# Nanobody mutations against a Mut7-C RNAse domain-containing protein

The target is the Mut7-C RNAse domain-containing protein of Flavisolibacter ginsenosidimutans.

Target sequence: MKKRKSYLKVTRKQRKNERPEIKNFAETIGVKSDNKFIADVHLGKLAKGLRMAGFDVFYQTDCTNNELKTIAVQQNRVLLSRNAAFAKEAVIKTFILQSEDWFVQLQQVVEKFELRERFEPFTRCLACNGVLQSVSKEEIEPQLEENTRNYYNEFWQCCNCKRIYWKGSHYERMKKLISELKRSTEEK

Starting nanobody, numbered sequentially along the chain: QVQLVESGGGLVQAGGSLRLSCAASGSTSGIYRIGWYRQAPGKQRDFLAVIVSGGATSYADSVKGRFTISRDNAKNTAYLQMNSLKVEDTAVYYCAADGWRNPDYDYWGQGTQVTVSS

A model of the two together, with the target as the first chain:
């Protein structure tokens, strides 16, 4: 029997605006914002890796450079890119990556922004950046393929695109990724 | 740490003007960017304008030509001049500051109410 992927296909969702949650403002006065990112169109694997680690990363394959800059400023996101021209824009927070290897890039971001103690795996949708929430098997059972329904009992669903996640082979890869990030960014 | 205090809000008739101030105090030497945002009841917080220490600015399309951001680095204060105000400009206005090269990345003020009456 073929091994199932950790999520079902998502239909027709192409673009998501990530909006910061705004809590009761009295509770947020003087509180630092979390680091949020936007990834250049060439950094899809990096964006997915950061989402696996639980971080808010805007990413779409069809953004223009002007759209990336606008979103970065308006949503107060750090723009991740290998294109040094972005760093010339003084109003944009930019981190220029020095490697073509997505895992090295991820290590650089984790180190630069001190993210090691902030990993929250299995909380962000890898496809659309939406928030994941636990769902009962009963609520989503009609949407599951037979093998997934029969073999797995714990599920999560994206609040935005409704993609379903479970603890399959992709989950195990995510756990290995997080373990490697914690080891590789530590100093004795 | 940095504290931001907004002032200059209030009630104004449509077509009028207001000048908001954002005074920064505390460990302000690391502040690089200062921006203005607003939030109307039941809506998401909207970006309005940002200015960096070197004077470069950026504006949301919805306020270009009506709003002007400026800053006085010696006073650690940013200003938002709002002209030709409309009823839809009614919101709580917030300033925010960010230290690009320091560990303190984001700070927010408490907000000041702007109400535009017709």
């Amino acid at each position: 029997m073929k091994k199932r992927k950790s999520y079902l296909k998502v239909t027709r969702k192409q673009r998501k605006n990530e909006r910061p949650e705004i809590k009761n403002f009295a509770e947020t006065i003087g509180v630092k914002s979390d680091n949020k990112f936007i990834a250049d169109v060439h950094l899809g694997k990096l964006a997915k890796g950061l989402r696996m680690a639980g971080f808010d990363v805007f990413y779409q394959t069809d953004c223009t450079n002007n759209e990336l800059k606008t979103i970065a400023v308006q949503q107060n996101r750090v723009l991740l890119s290998r294109n040094a021209a972005f760093a010339k824009e003084a109003v944009i927070k930019t981190f220029i990556l020095q490697s073509e290897d997505w895992f090295v890039q991820l290590q650089q971001v984790v180190e630069k922004f001190e993210l090691r103690e902030r990993f929250e795996p299995f909380t962000r949708c890898l496809a659309c950046n939406g928030v994941l929430q636990s769902v009962s098997k009963e609520e989503i059972e009609p949407q599951l393929e037979e093998n997934t329904r029969n073999y797995y009992n714990e599920f999560w669903q994206c609040c935005n695109c409704k993609r379903i996640y479970w603890k399959g082979s992709h989950y195990e890869r995510m756990k290995k990724l997080i373990s490697e990030l914690k080891r590789s960014t530590e100093e004795k | 740490q940095v504290q931001l205090v907004e002032s200059g809000g209030g009630l104004v008739q449509a077509g009028g003007s207001l000048r908001l101030s954002c005074a920064a105090s505390g460990s302000t030497s690391g502040i690089y960017r200062i921006g203005w945002y607003r939030q109307a009841p039941g809506k998401q917080r909207d970006f309005l304008a940002v200015i960096v220490s070197g004077g470069a600015t950026s504006y949301a399309d919805s306020v270009k030509g009506r709003f002007t951001i400026s800053r006085d680095n010696a006073k650690n204060t940013a200003y938002l001049q709002m002209n030709s105000l409309k009823v839809e400009d009614t919101a709580v206005y917030y300033c925010a500051a960010d230290g690009w090269r320091n560990p303190d990345y984001d700070y927010w003020g408490q907000g000041t109410q702007v109400t535009v009456s017709s």

All structures and binding effects here come from computer prediction, not from experiment.

## Round 1: Arg33Gln and Ser58Ala

The template, meaning the best design so far, is the starting nanobody. Its CDR1 residue Arg33 hydrogen-bonds to the target's Asn76 and Val91 backbone and lies against Lys93, despite their like charges. Ser58 in CDR2 grazes target Val73 and Val91. What happens when both shrink?

Prediction: The pair is expected to hurt badly, and no reliable binding pose emerges. Glutamine may lack arginine's reach, though Ala58 could also be responsible.

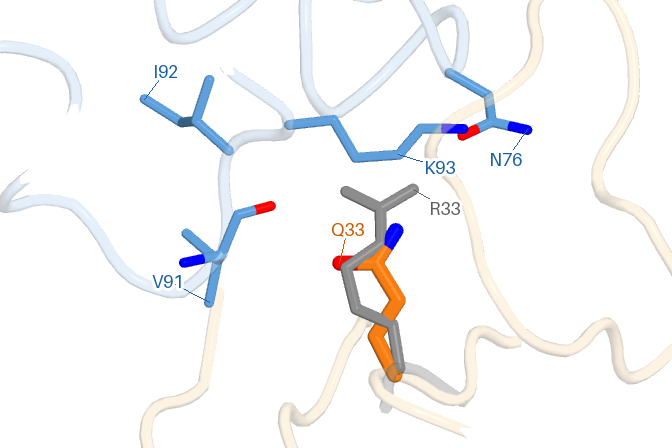
Arg33Gln near Asn76, Val91 and Lys93, with the old side chain gray, the new one orange and target residues blue. In every panel, a dashed line is a polar contact in that particular model; only those that persist from model to model count as bonds in the text.

## Round 2: Arg33His and Tyr105Ser

Histidine replaces the same arginine, while serine replaces Tyr105, a CDR3 residue that brushes target Lys32. How does this pair fare?

Prediction: It underperforms severely in silico, with its placement uncertain. A short, rigid histidine may be unable to bridge target Asn76 and Val91, but its effect is not isolated.

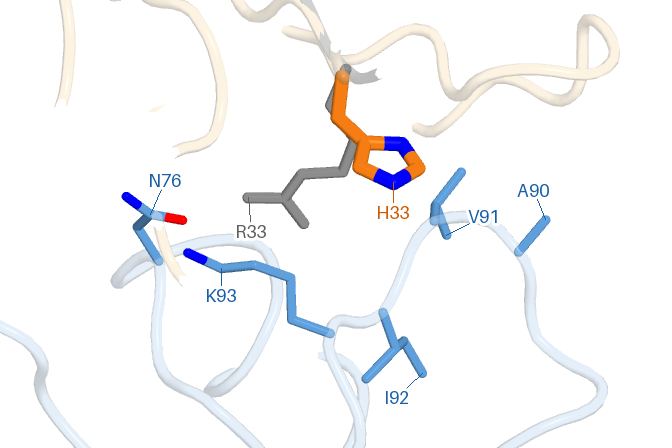
Arg33His beside target Asn76, Val91 and Lys93.

## Round 3: Tyr32Leu and Asp106Glu

Tyr32 in CDR1 hydrogen-bonds to the backbone of target Ala90. Asp106 in CDR3 hydrogen-bonds to target Ser33 and Asn76 and forms a salt bridge with Lys93. What follows from a nonpolar residue and a longer acid?

Prediction: The variant is predicted to bind far worse and has no dependable pose. Either mutation could disturb the polar contacts.

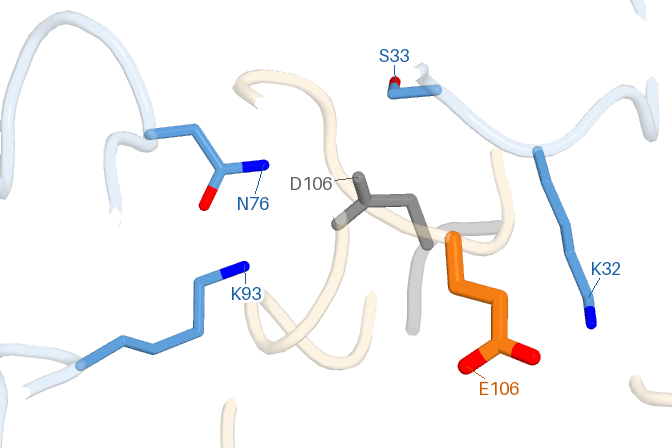
Asp106Glu with target Ser33, Asn76 and Lys93.

## Round 4: Tyr32Phe and Val52Leu

Tyr32, bonded to target Ala90, keeps its ring but loses its hydroxyl. Val52 in CDR2, resting on target Ala90 and Val91, grows by a carbon. What do these conservative mutations do?

Prediction: The predicted effect is plainly negative, and the complex is unresolved. Leucine might crowd a close fit, although the two mutations cannot be separated.

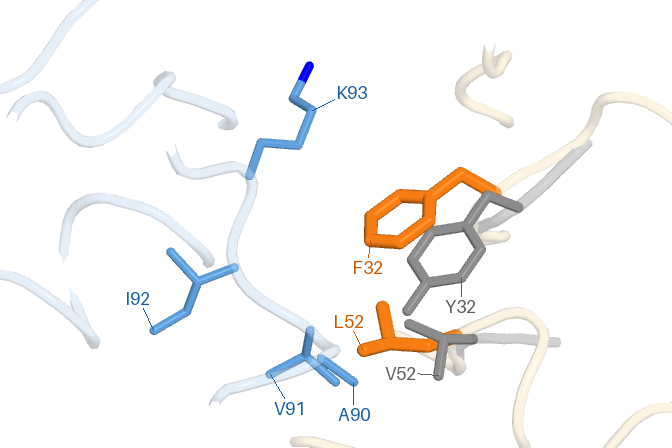
Val52Leu and Tyr32Phe near target Ala90 and Val91.

## Round 5: Arg101Leu

Arg101 in CDR3 makes no lasting contact with the target. What does a hydrophobic replacement do?

Prediction: This mutation alone is expected to hurt greatly, leaving no trustworthy pose. Lost contacts cannot explain that; the loop's shape may change.

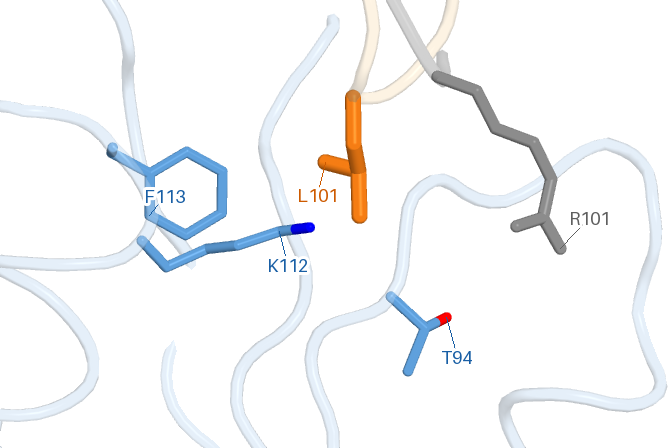
Arg101Leu near target Thr94, Lys112 and Phe113.

## Round 6: Ala56Phe and Pro103Tyr

Ala56 in CDR2 lightly touches target Ala90 and Val91, while Pro103 in CDR3 has no stable contact. What if both become aromatic?

Prediction: The design is predicted to bind much worse, with no clear placement. The rings may be too bulky, or CDR3 may need proline's rigidity.

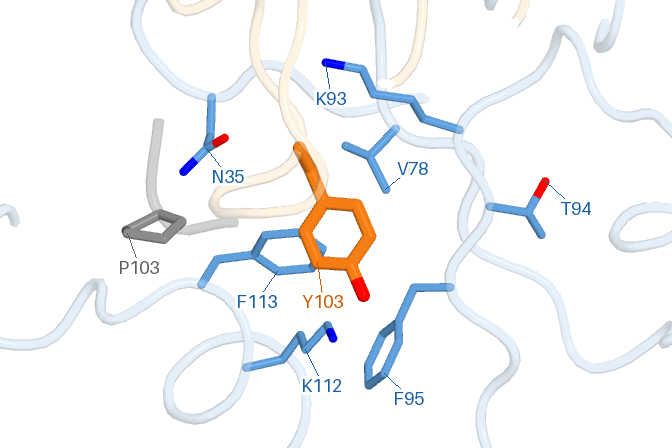
Pro103Tyr among target Asn35, Val78, Lys93 and Phe113.

## Round 7: Ser58Ile and Pro103Gln

Ser58, at the edge of target Val73 and Val91, becomes larger and nonpolar. Pro103, without a steady partner, becomes flexible and polar. Which way does the prediction move?

Prediction: The effect is strongly negative, and the modelled pose is unreliable. A second setback without Pro103 suggests that it shapes the loop, though both involve another mutation.

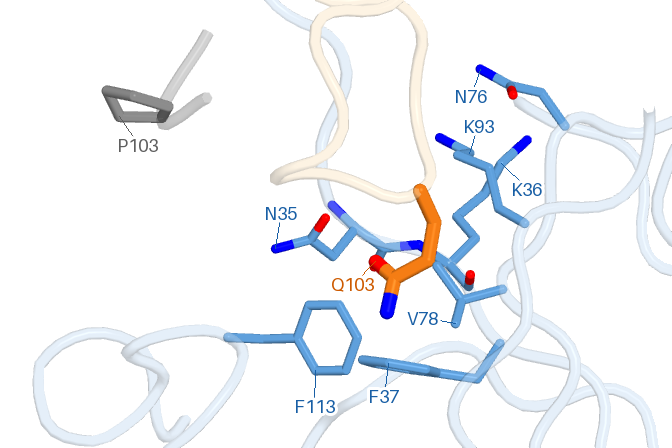
Pro103Gln near target Asn35, Asn76 and Phe113.

## Round 8: Arg33Trp and Val50Trp

Val50 in CDR2 sits against target Val91, whose backbone also bonds to the binder's Arg33. How do two tryptophans fare here?

Prediction: They underperform by a wide margin in silico and yield no convincing complex. Two large rings plausibly overfill the space around target Val91.

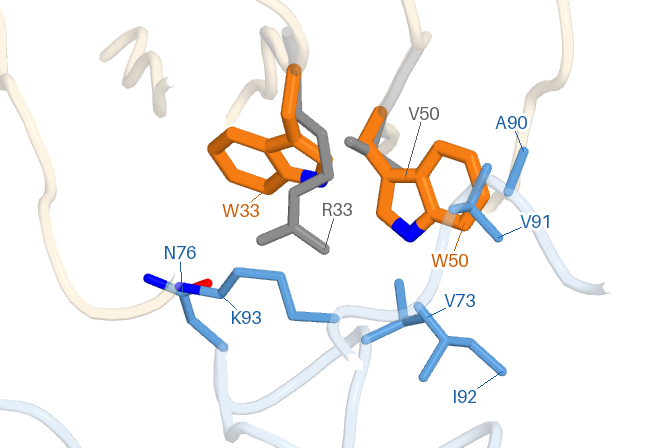
Arg33Trp and Val50Trp around target Asn76, Val91 and Lys93.

## Round 9: Arg33Lys and Thr57Pro

Lysine retains the charge of Arg33, the partner of target Asn76 and Val91. Proline replaces Thr57 in CDR2, which only skims target Val91. What is the result?

Prediction: The pair is expected to hurt substantially, and its pose stays undetermined. Lysine lacks arginine's broad array of hydrogen-bond donors, and proline could distort the CDR2 backbone.

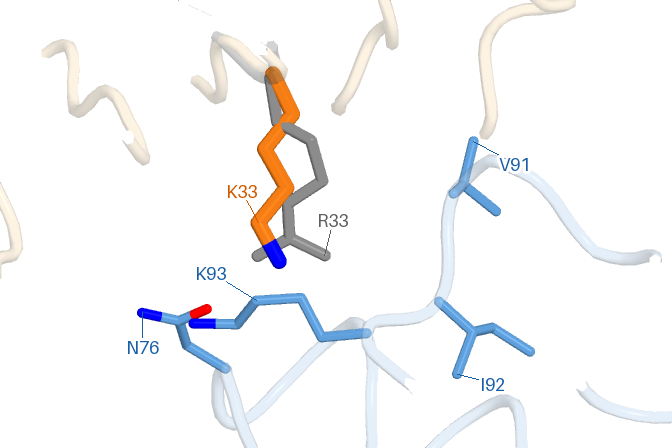
Arg33Lys beside target Asn76, Val91 and Lys93.

## Round 10: Ala56Lys and Ser58Gly

Both CDR2 residues are peripheral, with Ala56 near target Ala90 and Val91, and Ser58 near target Val73 and Val91. What comes of adding a charge and removing a side chain?

Prediction: The variant is predicted to bind far worse, without a credible pose. Such faint original contacts do little to explain the drop.

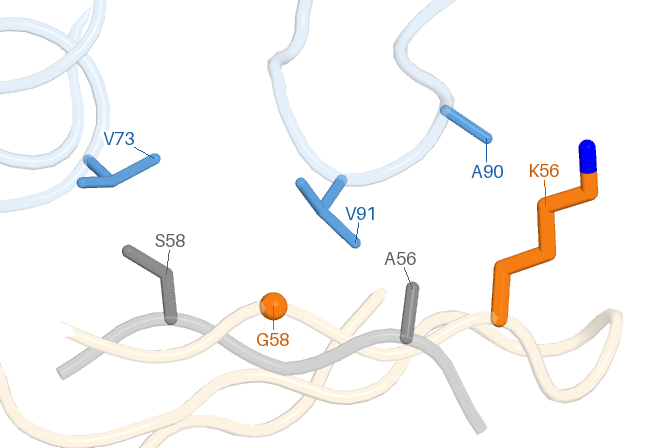
Ala56Lys and Ser58Gly near target Val73, Ala90 and Val91.

## Round 11: Trp100Tyr and Arg101Leu

Trp100 in CDR3 rests against target Lys93 and Thr94, while Arg101 has no lasting partner. What happens when a smaller aromatic accompanies the leucine from round 5?

Prediction: The predicted effect is strongly positive, and both mutations enter the template. In a shifted pose, Tyr100 stays against target Lys93 and hydrogen-bonds to the Thr94 backbone. Leu101 meets target Val78, Lys112 and Phe113, a largely nonpolar patch that suits it. The binder's Arg33 moves its backbone hydrogen bond from target Val91 to Val73.

Since leucine alone is unfavorable, the smaller tyrosine may be what lets it reach this patch. Tyr100 is not tested by itself.

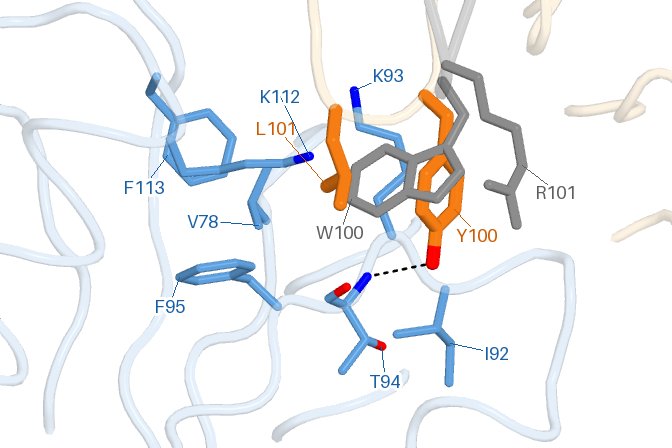
Trp100Tyr and Arg101Leu with target Val78, Lys93, Thr94, Lys112 and Phe113.

## Round 12: Thr57Tyr and Asp98Gly

Thr57 grazes target Val91. Asp98 in CDR3 hydrogen-bonds to target Asn76 and pairs with the charge of Lys93. What if the first grows and the second loses its side chain?

Prediction: The variant underperforms the template heavily in silico, with no settled pose. Losing the salt bridge is a plausible cause, though Tyr57 may contribute.

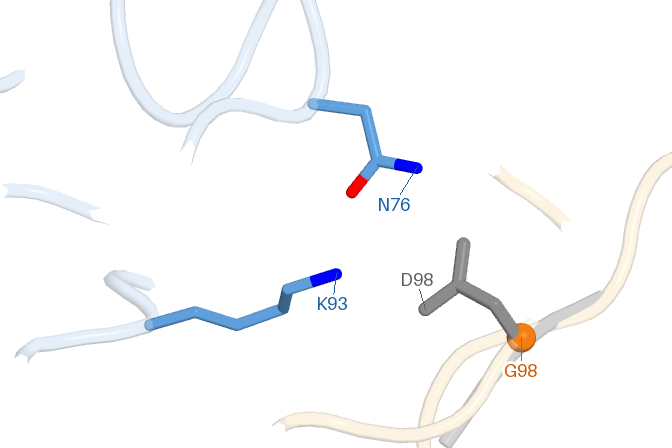
Asp98Gly beside target Asn76 and Lys93.

## Round 13: Arg33Pro and Tyr100Ile

Arg33 now bonds to the backbone of target Val73 and leans on Asn76, while Tyr100 engages target Lys93 and Thr94. How do nonpolar replacements fare?

Prediction: They are expected to hurt severely, and no pose can be trusted. Neither new side chain can form hydrogen bonds, which may account for the loss.

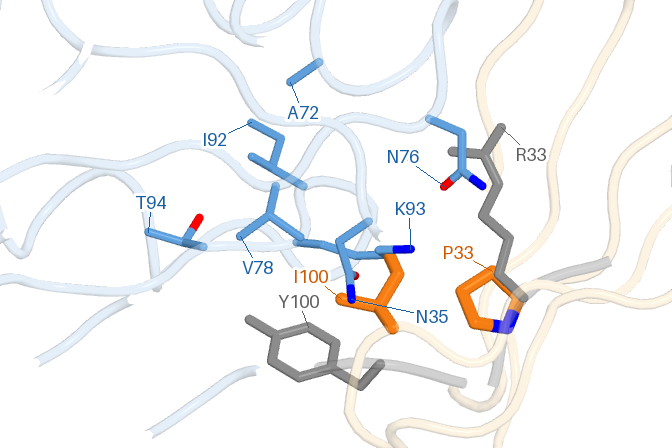
Tyr100Ile and Arg33Pro near target Asn76, Lys93 and Thr94.

## Round 14: Tyr105Gly

Tyr105 makes only glancing contact with target Ser33. What does removing its side chain do?

Prediction: The design is predicted to bind clearly better, so Gly105 joins the template. The glycine itself just brushes target Ser33, Asp34 and Asn35. However, the pose shifts, and Leu101 adds contacts with target Lys93, Thr94 and Phe95. Less bulk or greater flexibility probably lets CDR3 seat its leucine more fully.

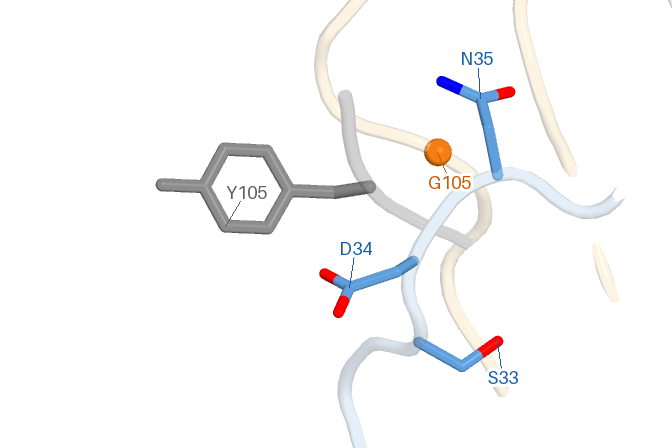
Tyr105Gly near target Ser33, Asp34 and Asn35.

## Round 15: Asp106Gln and Tyr107Leu

Asp106 hydrogen-bonds to target Ser33 and Asn76, including a backbone-to-backbone bond with Ser33. Its CDR3 neighbor Tyr107 lies against target Lys32. What follows from removing the charge and the ring?

Prediction: The predicted effect is clearly negative. The pose moves, leaving Gln106 merely resting on target Asn76 and Leu107 grazing target Ile29. Leu101 loses target Val78 and Lys93, and Arg33 comes close to that positively charged lysine. The tyrosine may help hold the loop in place.

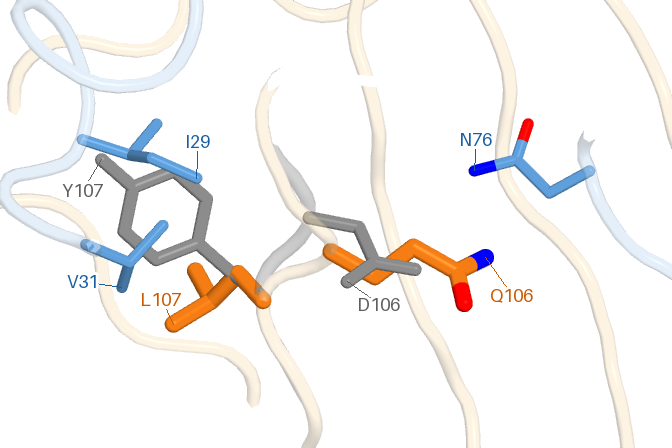
Asp106Gln and Tyr107Leu near target Ile29, Val31 and Asn76.

## Round 16: Arg33Asn and Tyr107Gln

Arg33 hydrogen-bonds to the target's Val73 backbone and Asn76, and Tyr107 covers target Lys32. How do two amides compare?

Prediction: They underperform sharply in silico and give no reliable pose. Shorter reach at position 33 and the missing ring at 107 are both plausible causes.

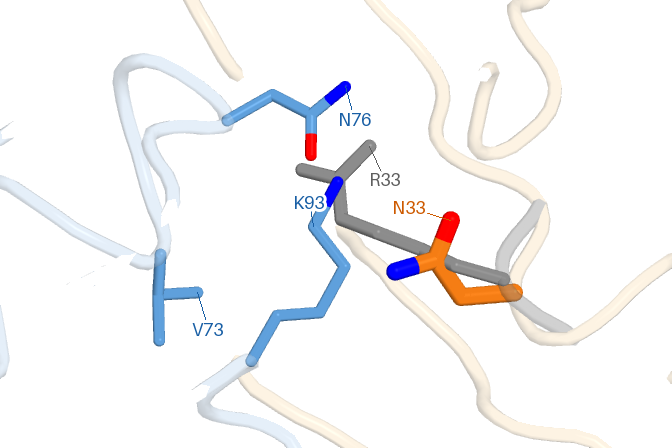
Arg33Asn with target Val73, Asn76 and Lys93.

## Round 17: Tyr32Asp and Asp106Gln

Tyr32 bonds to the backbone of target Ala90, and Asp106 to target Ser33 and Asn76. What happens when the glutamine from round 15 comes with an acid in CDR1?

Prediction: The pair is expected to help clearly, and both mutations are kept. Asp32 has no steady contact, while Gln106 retains the backbone bond to target Ser33 and both bonds to and rests on Asn76. The binder's Arg33 leaves target Val73 and Asn76 for the Ala90 and Val91 backbones and packs against Lys93.

Arg33 thus appears to take over the tyrosine's role, although neither mutation can claim the gain alone. Gln106 is compatible with a favorable design, which points toward Leu107 as the liability in round 15 without proving it.

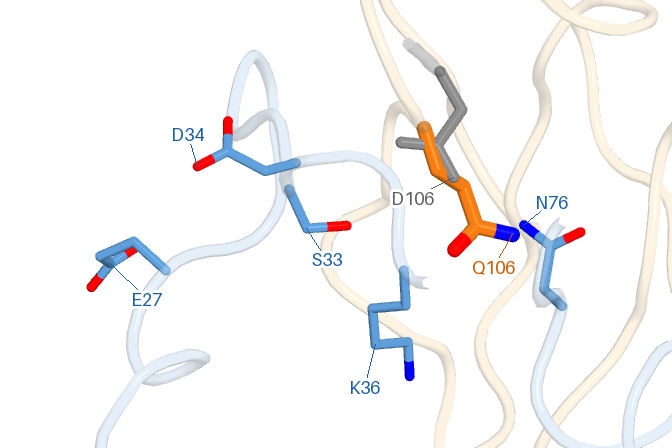
Asp106Gln near target Ser33, Asp34 and Asn76.

## The overall best design

The best design carries Tyr32Asp, Trp100Tyr, Arg101Leu, Tyr105Gly and Asp106Gln. It is predicted to bind far better than the starting nanobody, with a confidently modelled interface.

Its sequence: QVQLVESGGGLVQAGGSLRLSCAASGSTSGIDRIGWYRQAPGKQRDFLAVIVSGGATSYADSVKGRFTISRDNAKNTAYLQMNSLKVEDTAVYYCAADGYLNPDGQYWGQGTQVTVSS

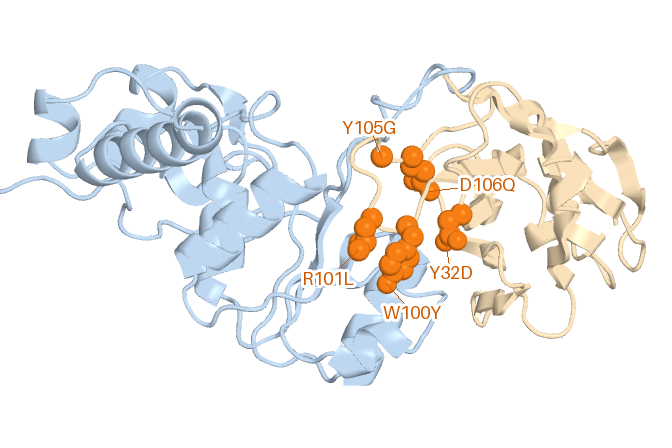
The whole complex, with the target pale blue, the binder pale orange and the mutated side chains as orange spheres.

## What this target wants from a binder

The predictions favor an interface led by CDR3. Hydrophobic Leu101 sits among target Val78, Phe95, Lys112 and Phe113, supported by Tyr100, an aromatic that also bonds to the target's Thr94 backbone. The leucine is favorable with that tyrosine but not beside tryptophan. Glycine is preferred to tyrosine at 105, and Pro103 contacts target Asn35, Phe113, Glu114 and Arg118.

Polar positions complete the modelled fit. Acidic Asp98 pairs with target Lys93, Gln106 bonds to target Ser33 and Asn76, and the long Arg33 reaches the target's Ala90 and Val91 backbones. Compact Val52 and Ser58 rest on target Val91, while aromatic Tyr107 covers target Lys32. From the framework, Phe47 meets target Val73 and Gln74, and Trp108 bonds to target Val31 and Ser33.

The predictions argue against replacing Arg33, Asp98, Pro103 or Tyr107, and against adding bulk in CDR2. Each of these cautions rests on paired mutations, so the cost of any single substitution remains uncertain.